The target is the BolA protein from Alphaproteobacteria.

Target sequence: MTQENAPLTSSRAQRIEDVLRARFTPVHLDVKDDSARHAGHAGLRHQSRGPASTGETHFKVILISDTFHGLSRVQRSRAVHEALEAEFAGGLHALVLSLRTPEEQAAINAA

Starting minibinder: QLRRYLFDVRVKKDGTLYVTALNLDGDGEAHTFQFKSAKELEEASFEGYISKPLAKALKKFIKKVLKKLPKFLKSKEEVEYFTEEVDVPQ

This is the structural model for those sequences.
């Protein structure tokens, strides 16, 4: 049975959380739907005006994970892109990503 | 003052493009966008989402990528990355 899987009607936010937790085992994860703020920006592409308001096209993600050790910043971004390919195929348009190790985050907090 | 950015465009064989602007010097935020076609990418505006100097530099890089796109689409590769480090005025 698929008890650990997302429900059939899960939101994109929940699916993003589930994928990122499974792939990166984060010590901290924050996924925020930012779609209403960015309606009409980059990727203004619509054949229909009605469904655009249902959104879930723009997300801001903070992901703190030990799996990022040894990865350059671009390698981290690419790994997240690859993890979320299904969501991009299904309508995800844009991400703002903060991808850090716990040590990197601790250094920022101490500053 | 200049900030270092890494621009990365991933192009899939079906024409889908993923554009990333990654700040190498600051907080490490990456802005990434998906476009369904080269036409959609060419018409994109980044105004209000990223700074004006960054948008200008990114659009310049995007034009370089778009010029190289026909060669990739004729190749056997399923995906291609176009990557460049750029110094951007603040």
């Amino acid at each position: 049975m698929t008890q650990e899987n997302a429900p059939l009607t899960s939101s994109r936010a929940q699916r993003i959380e589930d994928v990122l937790r499974a792939r990166f085992t984060p010590v901290h994860l924050d996924v925020k739907d930012d779609s209403a703020r960015h309606a009409g920006h980059a990727g203004l592409r619509h054949q229909s005006r009605g469904p655009a308001s249902t959104g879930e096209t723009h997300f801001k993600v903070i992901l703190i994970s030990d799996t990022f050790h040894g990865l350059s910043r671009v390698q981290r971004s690419r790994a997240v892109h690859e993890a979320l390919e299904a969501e991009f195929a299904g309508g995800l348009h844009a991400l703002v990503l903060s991808l850090r190790t716990p040590e990197e985050q601790a250094a920022i907090n101490a500053a | 003052q200049l900030r270092r950015y890494l621009f990365d465009v991933r192009v899939k064989k079906d024409g889908t493009l993923y554009v990333t602007a990654l700040n190498l010097d600051g907080d490490g935020e990456a802005h990434t966008f998906q476009f369904k076609s080269a036409k959609e990418l060419e018409e994109a505006s980044f105004e209000g989402y990223i700074s004006k100097p960054l948008a200008k530099a990114l659009k310049k890089f995007i034009k370089k990528v778009l010029k190289k796109l026909p060669k990739f689409l004729k190749s056997k590769e399923e995906v291609e990355y176009f990557t460049e480090e750029v110094d951007v005025p603040q």

Every structure and outcome here is a computed prediction, with nothing measured in a lab.

## Variant 1

The binder's Gln34, in strand 3, rests against target Phe88 and forms backbone hydrogen bonds with His93. What does Gln34→Thr do?

Computed binding holds steady, and the starting design remains the current lead. Threonine keeps these contacts and also touches His93, so the shorter side chain seems an even trade.

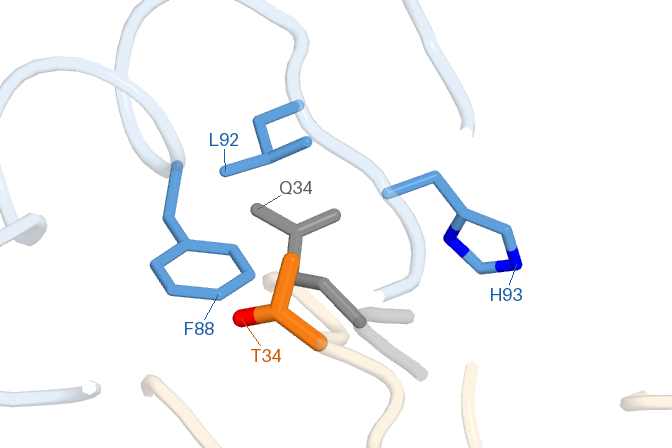
Gln34→Thr, with the old side chain in gray, the new one in orange, and target Phe88, Leu92 and His93 in blue. These views use one predicted model apiece and draw its polar contacts as dashes; the text goes by what most predictions agree on, which may be fewer bonds.

## Variant 2

In strand 2, the binder's Asn23 hydrogen-bonds through its backbone to target Arg73. How does Asn23→Ser fare?

It ranks higher and becomes the current lead. Serine makes the same backbone bond, so the contacts do not explain the gain.

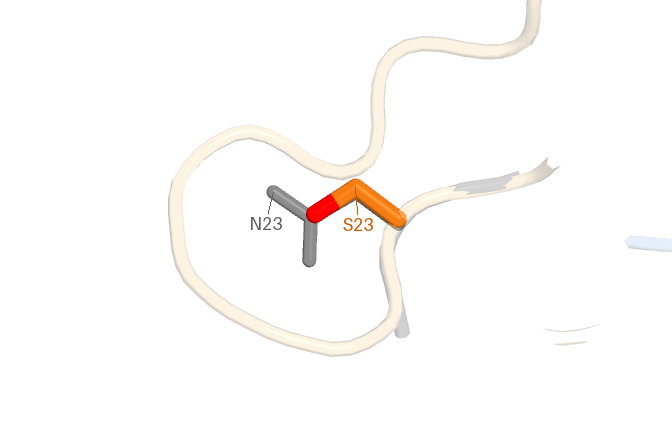
Asn23→Ser, with no target residue near enough to be drawn.

## Variant 3

Ser45, in a binder loop, only grazes target Gly43. What follows from Ser45→Ala?

The ranking is about the same, and serine stays. Alanine brushes target His41 instead, which suggests that the hydroxyl contributes little.

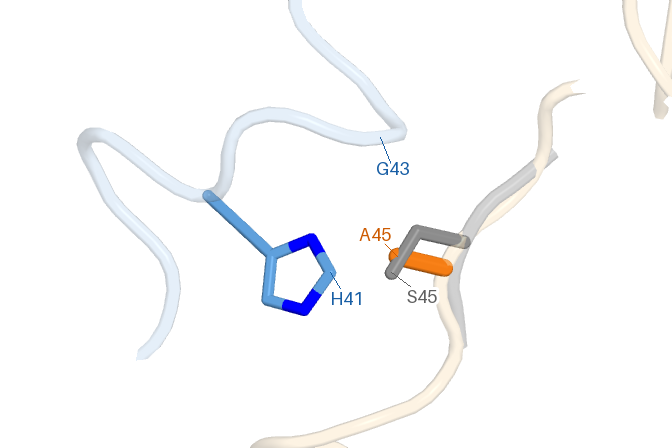
Ser45→Ala beside target His41 and Gly43.

## Variant 4

The binder's Tyr81, in strand 4, lies against target Arg78. What happens with Tyr81→Gln?

Predicted affinity decreases. Glutamine hydrogen-bonds to Arg78 and the backbone of binder Gly48 bonds to target His38, but binder Arg10 loses its salt bridge with target Glu85. A broad ring may suit arginine's flat charged group better than an amide does.

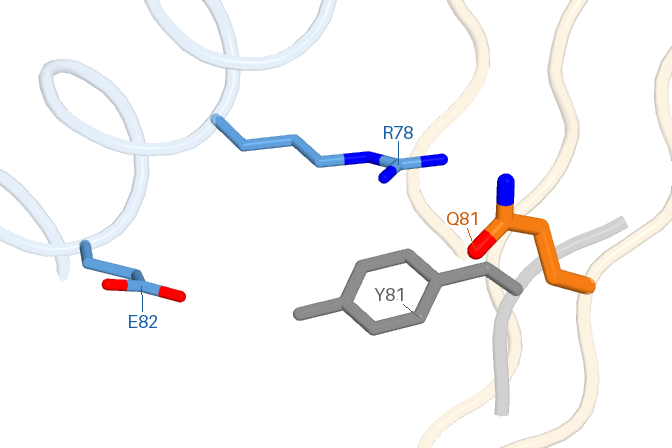
Tyr81→Gln with target Arg78 and Glu82.

## Variant 5

Thr20, in the binder's strand 2, makes only faint contact with target Ser77 and His81. Where does Thr20→Gln rank?

It ranks lower than the current lead. Glutamine hydrogen-bonds to Ser77, while binder Thr83 loses its bond to target Arg78. The longer side chain may disturb how the binder's sheet sits against this helix.

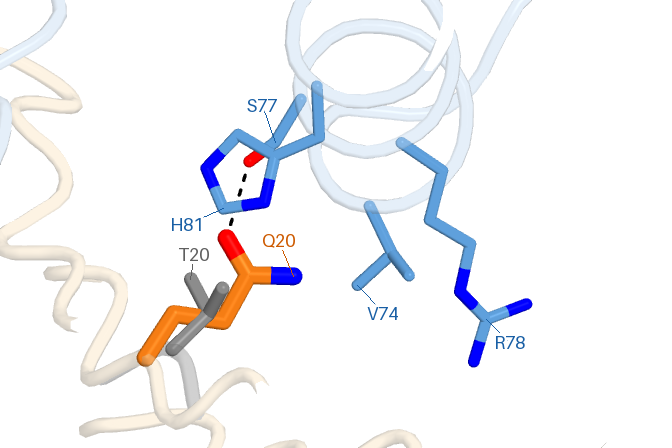
Thr20→Gln with target Val74, Ser77, Arg78 and His81.

## Variant 6

Glu40, in the binder's first helix, just reaches target Arg49. What is the effect of Glu40→Gln?

Predicted affinity is essentially unchanged, so glutamate remains. Glutamine has no lasting target contact, and the negative charge appears dispensable.

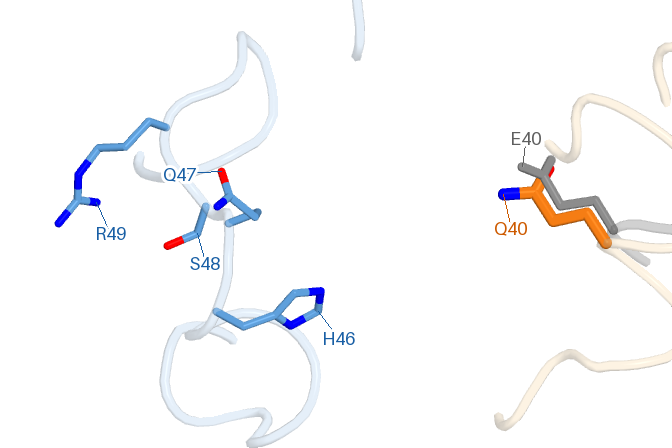
Glu40→Gln near target Gln47 and Arg49.

## Variant 7

The binder's Asp8, in strand 1, sits against target Val74 and forms a salt bridge with Arg78. How does Asp8→Leu compare?

Computed binding goes down. Leucine cannot pair with Arg78 and only skims Val74. Binder Arg10, Thr32 and Gln34 also lose interactions with target Glu85, Leu95 and His93, respectively, so the charge pair probably helps position the wider interface.

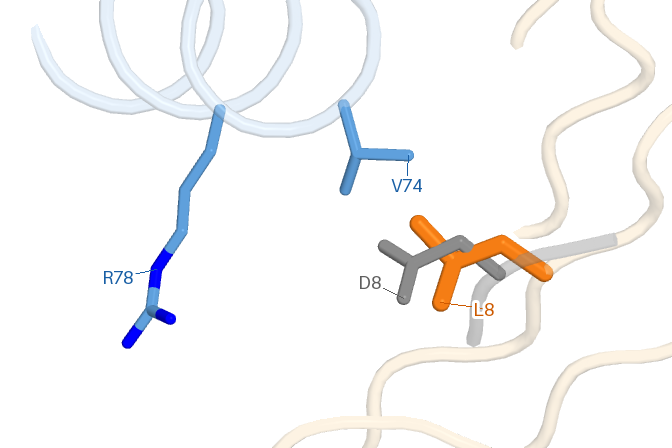
Asp8→Leu with target Val74 and Arg78.

## Variant 8

Binder Thr20 lightly touches target Ser77 and His81. What comes of Thr20→His?

This variant comes out behind in the prediction. Histidine presses against both residues and hydrogen-bonds to Ser77. Binder Arg10 gains a salt bridge with target Glu82, and binder Thr32 shifts its packing from target Leu95 to Leu97. As with glutamine, the added bulk may cost more than the new contacts repay.

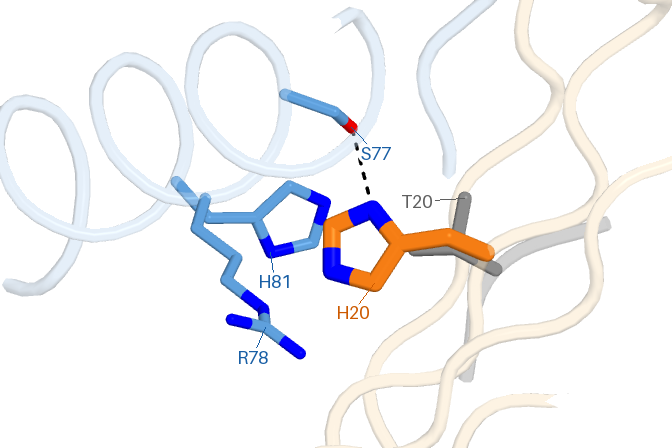
Thr20→His with target Ser77, Arg78 and His81.

## Variant 9

In strand 3, the binder's Phe35 nestles against target Leu44 and His93. What does Phe35→Val bring?

Predicted affinity decreases. Valine makes no stable target contact, and binder Gln34 loses a backbone hydrogen bond to His93. It is hydrophobic but probably too short to replace the ring.

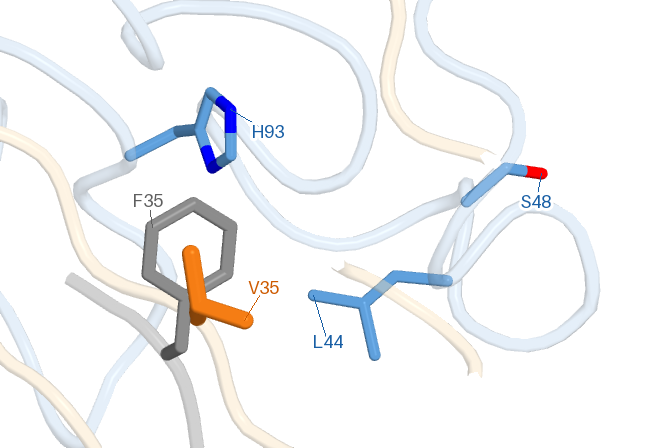
Phe35→Val with target Leu44, Ser48 and His93.

## Variant 10

Binder Glu40 has only a glancing contact with target Arg49. How does the charge reversal Glu40→Arg turn out?

It ranks level with the current lead and is not kept. Arginine finds no consistent partner on the target, which may be why either charge is tolerated.

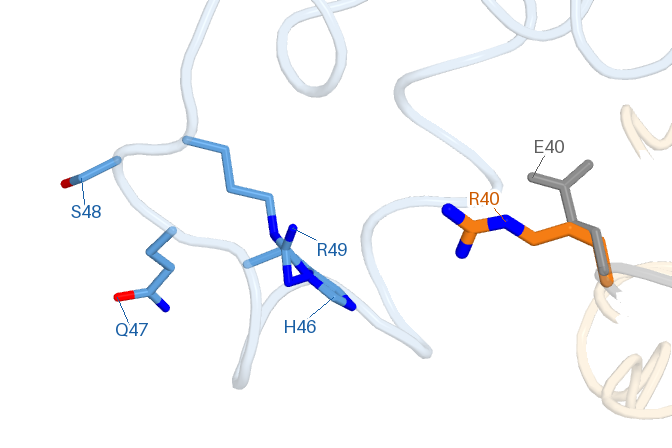
Glu40→Arg near target Gln47 and Arg49.

## Variant 11

The binder's Thr32, in strand 3, packs against target His81 and Leu95, hydrogen-bonds to His81 and pairs backbones with Leu95. What results from Thr32→Asn?

Computed binding goes down. Asparagine keeps those contacts, bonds to target Ser77 and the Leu95 backbone, and touches Leu97. Binder Gly48 and Tyr49 also gain hydrogen bonds to target His38 and His58, respectively. The contacts do not account for the drop, though threonine's branched side chain generally favors a strand more than asparagine does.

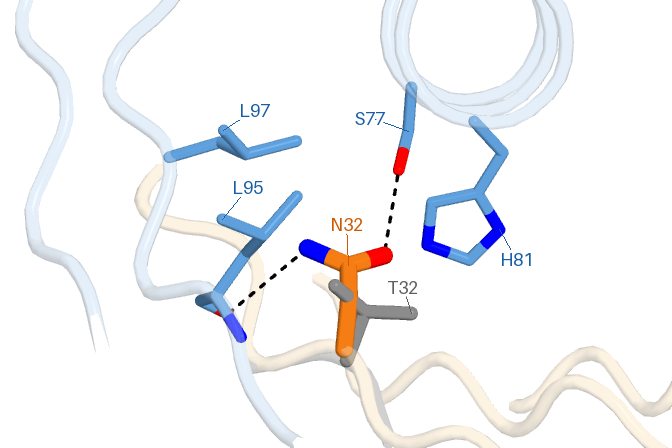
Thr32→Asn with target Ser77, His81, Leu95 and Leu97.

## Variant 12

Binder Ser45 scarcely meets target Gly43. What does Ser45→Asp do?

The prediction hardly moves, and serine stays. Aspartate has no settled target contact, so its charge probably goes unused.

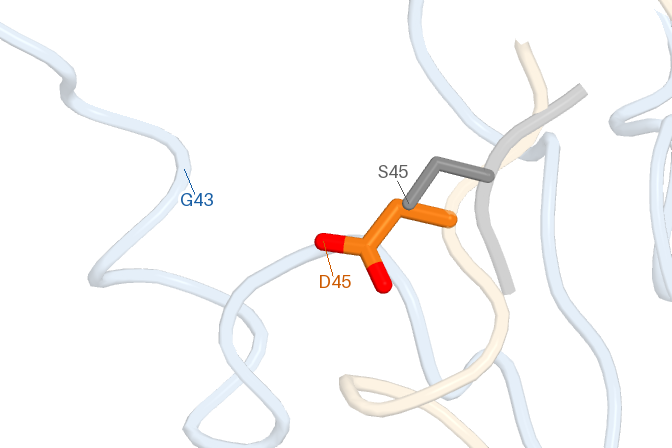
Ser45→Asp near target Gly43.

## Variant 13

Ala44, in the same binder loop, brushes target Leu44. How does Ala44→Tyr fare?

Predicted affinity increases, and the change joins Ser23 in the current lead. Tyrosine lies against target His93 and hydrogen-bonds to it. That contact may help, or a larger, more polar residue may simply suit this loop better than alanine.

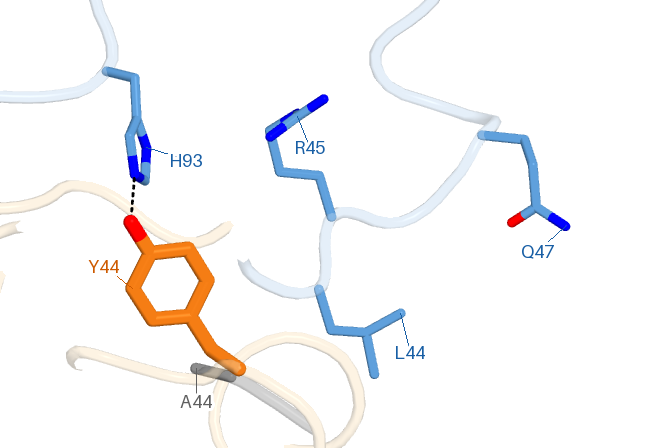
Ala44→Tyr with target Leu44, Arg45, Gln47 and His93.

## Variant 14

In the current lead, binder Gln34 touches target Phe88, bonds through its backbone to His93 and also hydrogen-bonds to Arg49. What happens with Gln34→Tyr?

It comes out ahead in the prediction and is carried forward. Tyrosine keeps the His93 bonds and spans target Phe88 and Ala89. The Arg49 bonds disappear, as does the packing of binder Thr32 on target Leu95. The ring probably covers the hydrophobic Phe88 patch better than glutamine or threonine can.

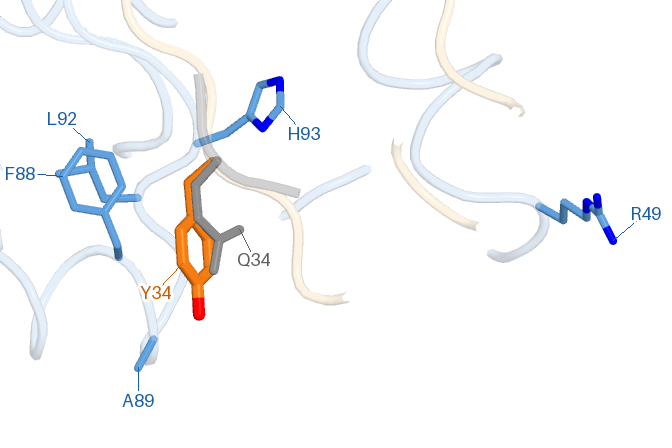
Gln34→Tyr with target Arg49, Phe88, Ala89 and His93.

## Variant 15

Binder Ser45 now has no persistent contact with the target. Where does Ser45→Asn rank?

It roughly ties with the current lead, which is retained. Asparagine does not engage the target either, consistent with a position at the edge of the interface.

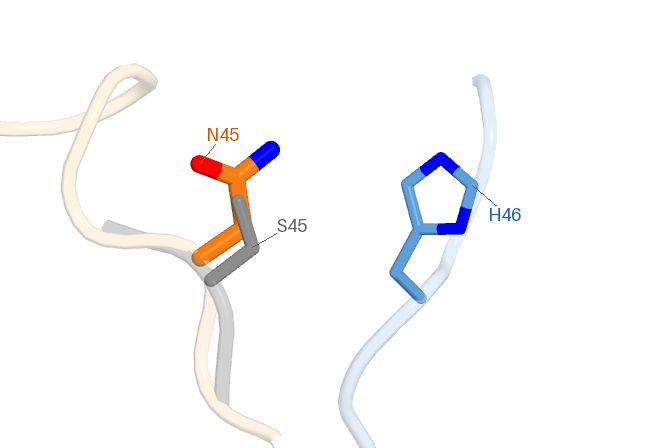
Ser45→Asn near target His46.

## Variant 16

Binder Tyr44 rests on target Gly43 and His93 and hydrogen-bonds to the histidine. What is the effect of Tyr44→Glu?

Computed binding stays about the same, and tyrosine is kept. Glutamate only grazes His93, so tyrosine's contacts alone do not explain its advantage over alanine. Size or polarity may matter more here than the ring.

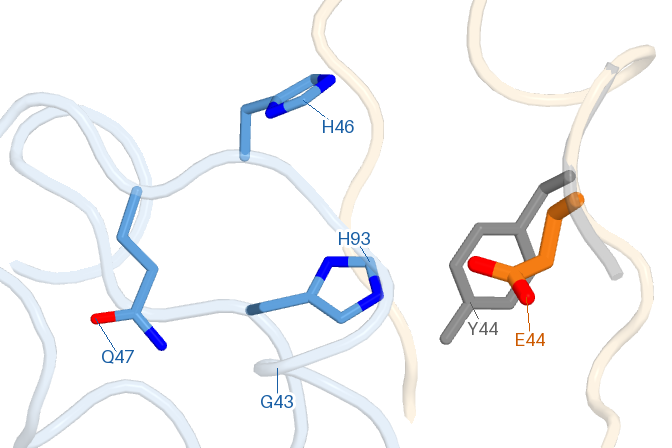
Tyr44→Glu with target Gly43, His46, Gln47 and His93.

## The resulting design

The best design combines Asn23→Ser + Gln34→Tyr + Ala44→Tyr and ranks far higher than the start in the prediction.

Final sequence: QLRRYLFDVRVKKDGTLYVTALSLDGDGEAHTFYFKSAKELEEYSFEGYISKPLAKALKKFIKKVLKKLPKFLKSKEEVEYFTEEVDVPQ

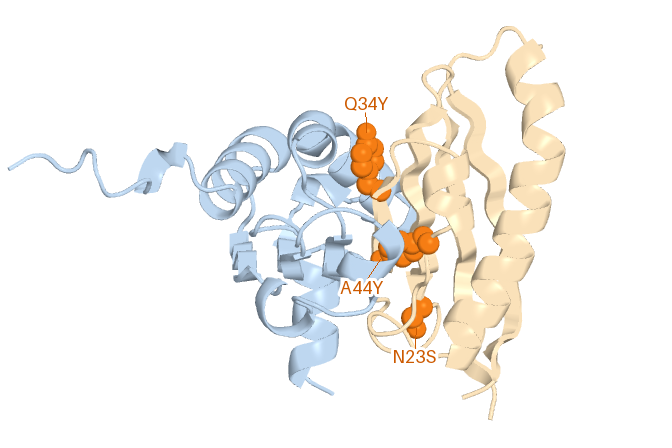
The final complex, with the target in pale blue, the binder in pale orange and the side chains that differ from the start as orange spheres.

The predictions favor a binder whose strand 3 pairs with the target's backbone, through binder positions 30, 32 and 34 opposite target Leu97, Leu95 and His93. On that strand they prefer threonine at 32, an aromatic ring at 34 over target Phe88 and Ala89, and phenylalanine at 35 against target His93.

Along the target's helix, they favor meeting Arg78 with an acidic side chain at binder position 8 and a ring at 81. Binder Thr83 also bonds to that arginine, while binder Arg10 and Lys12 pair with target Glu85. Elsewhere in the binder, serine is preferred at 23, tyrosine or glutamate serves at 44, and positions 40 and 45 tolerate every change tried.

The predictions argue against enlarging binder Thr20, making Asp8 hydrophobic, removing the rings at 35 and 81, or putting asparagine at 32, even where the replacement adds a hydrogen bond.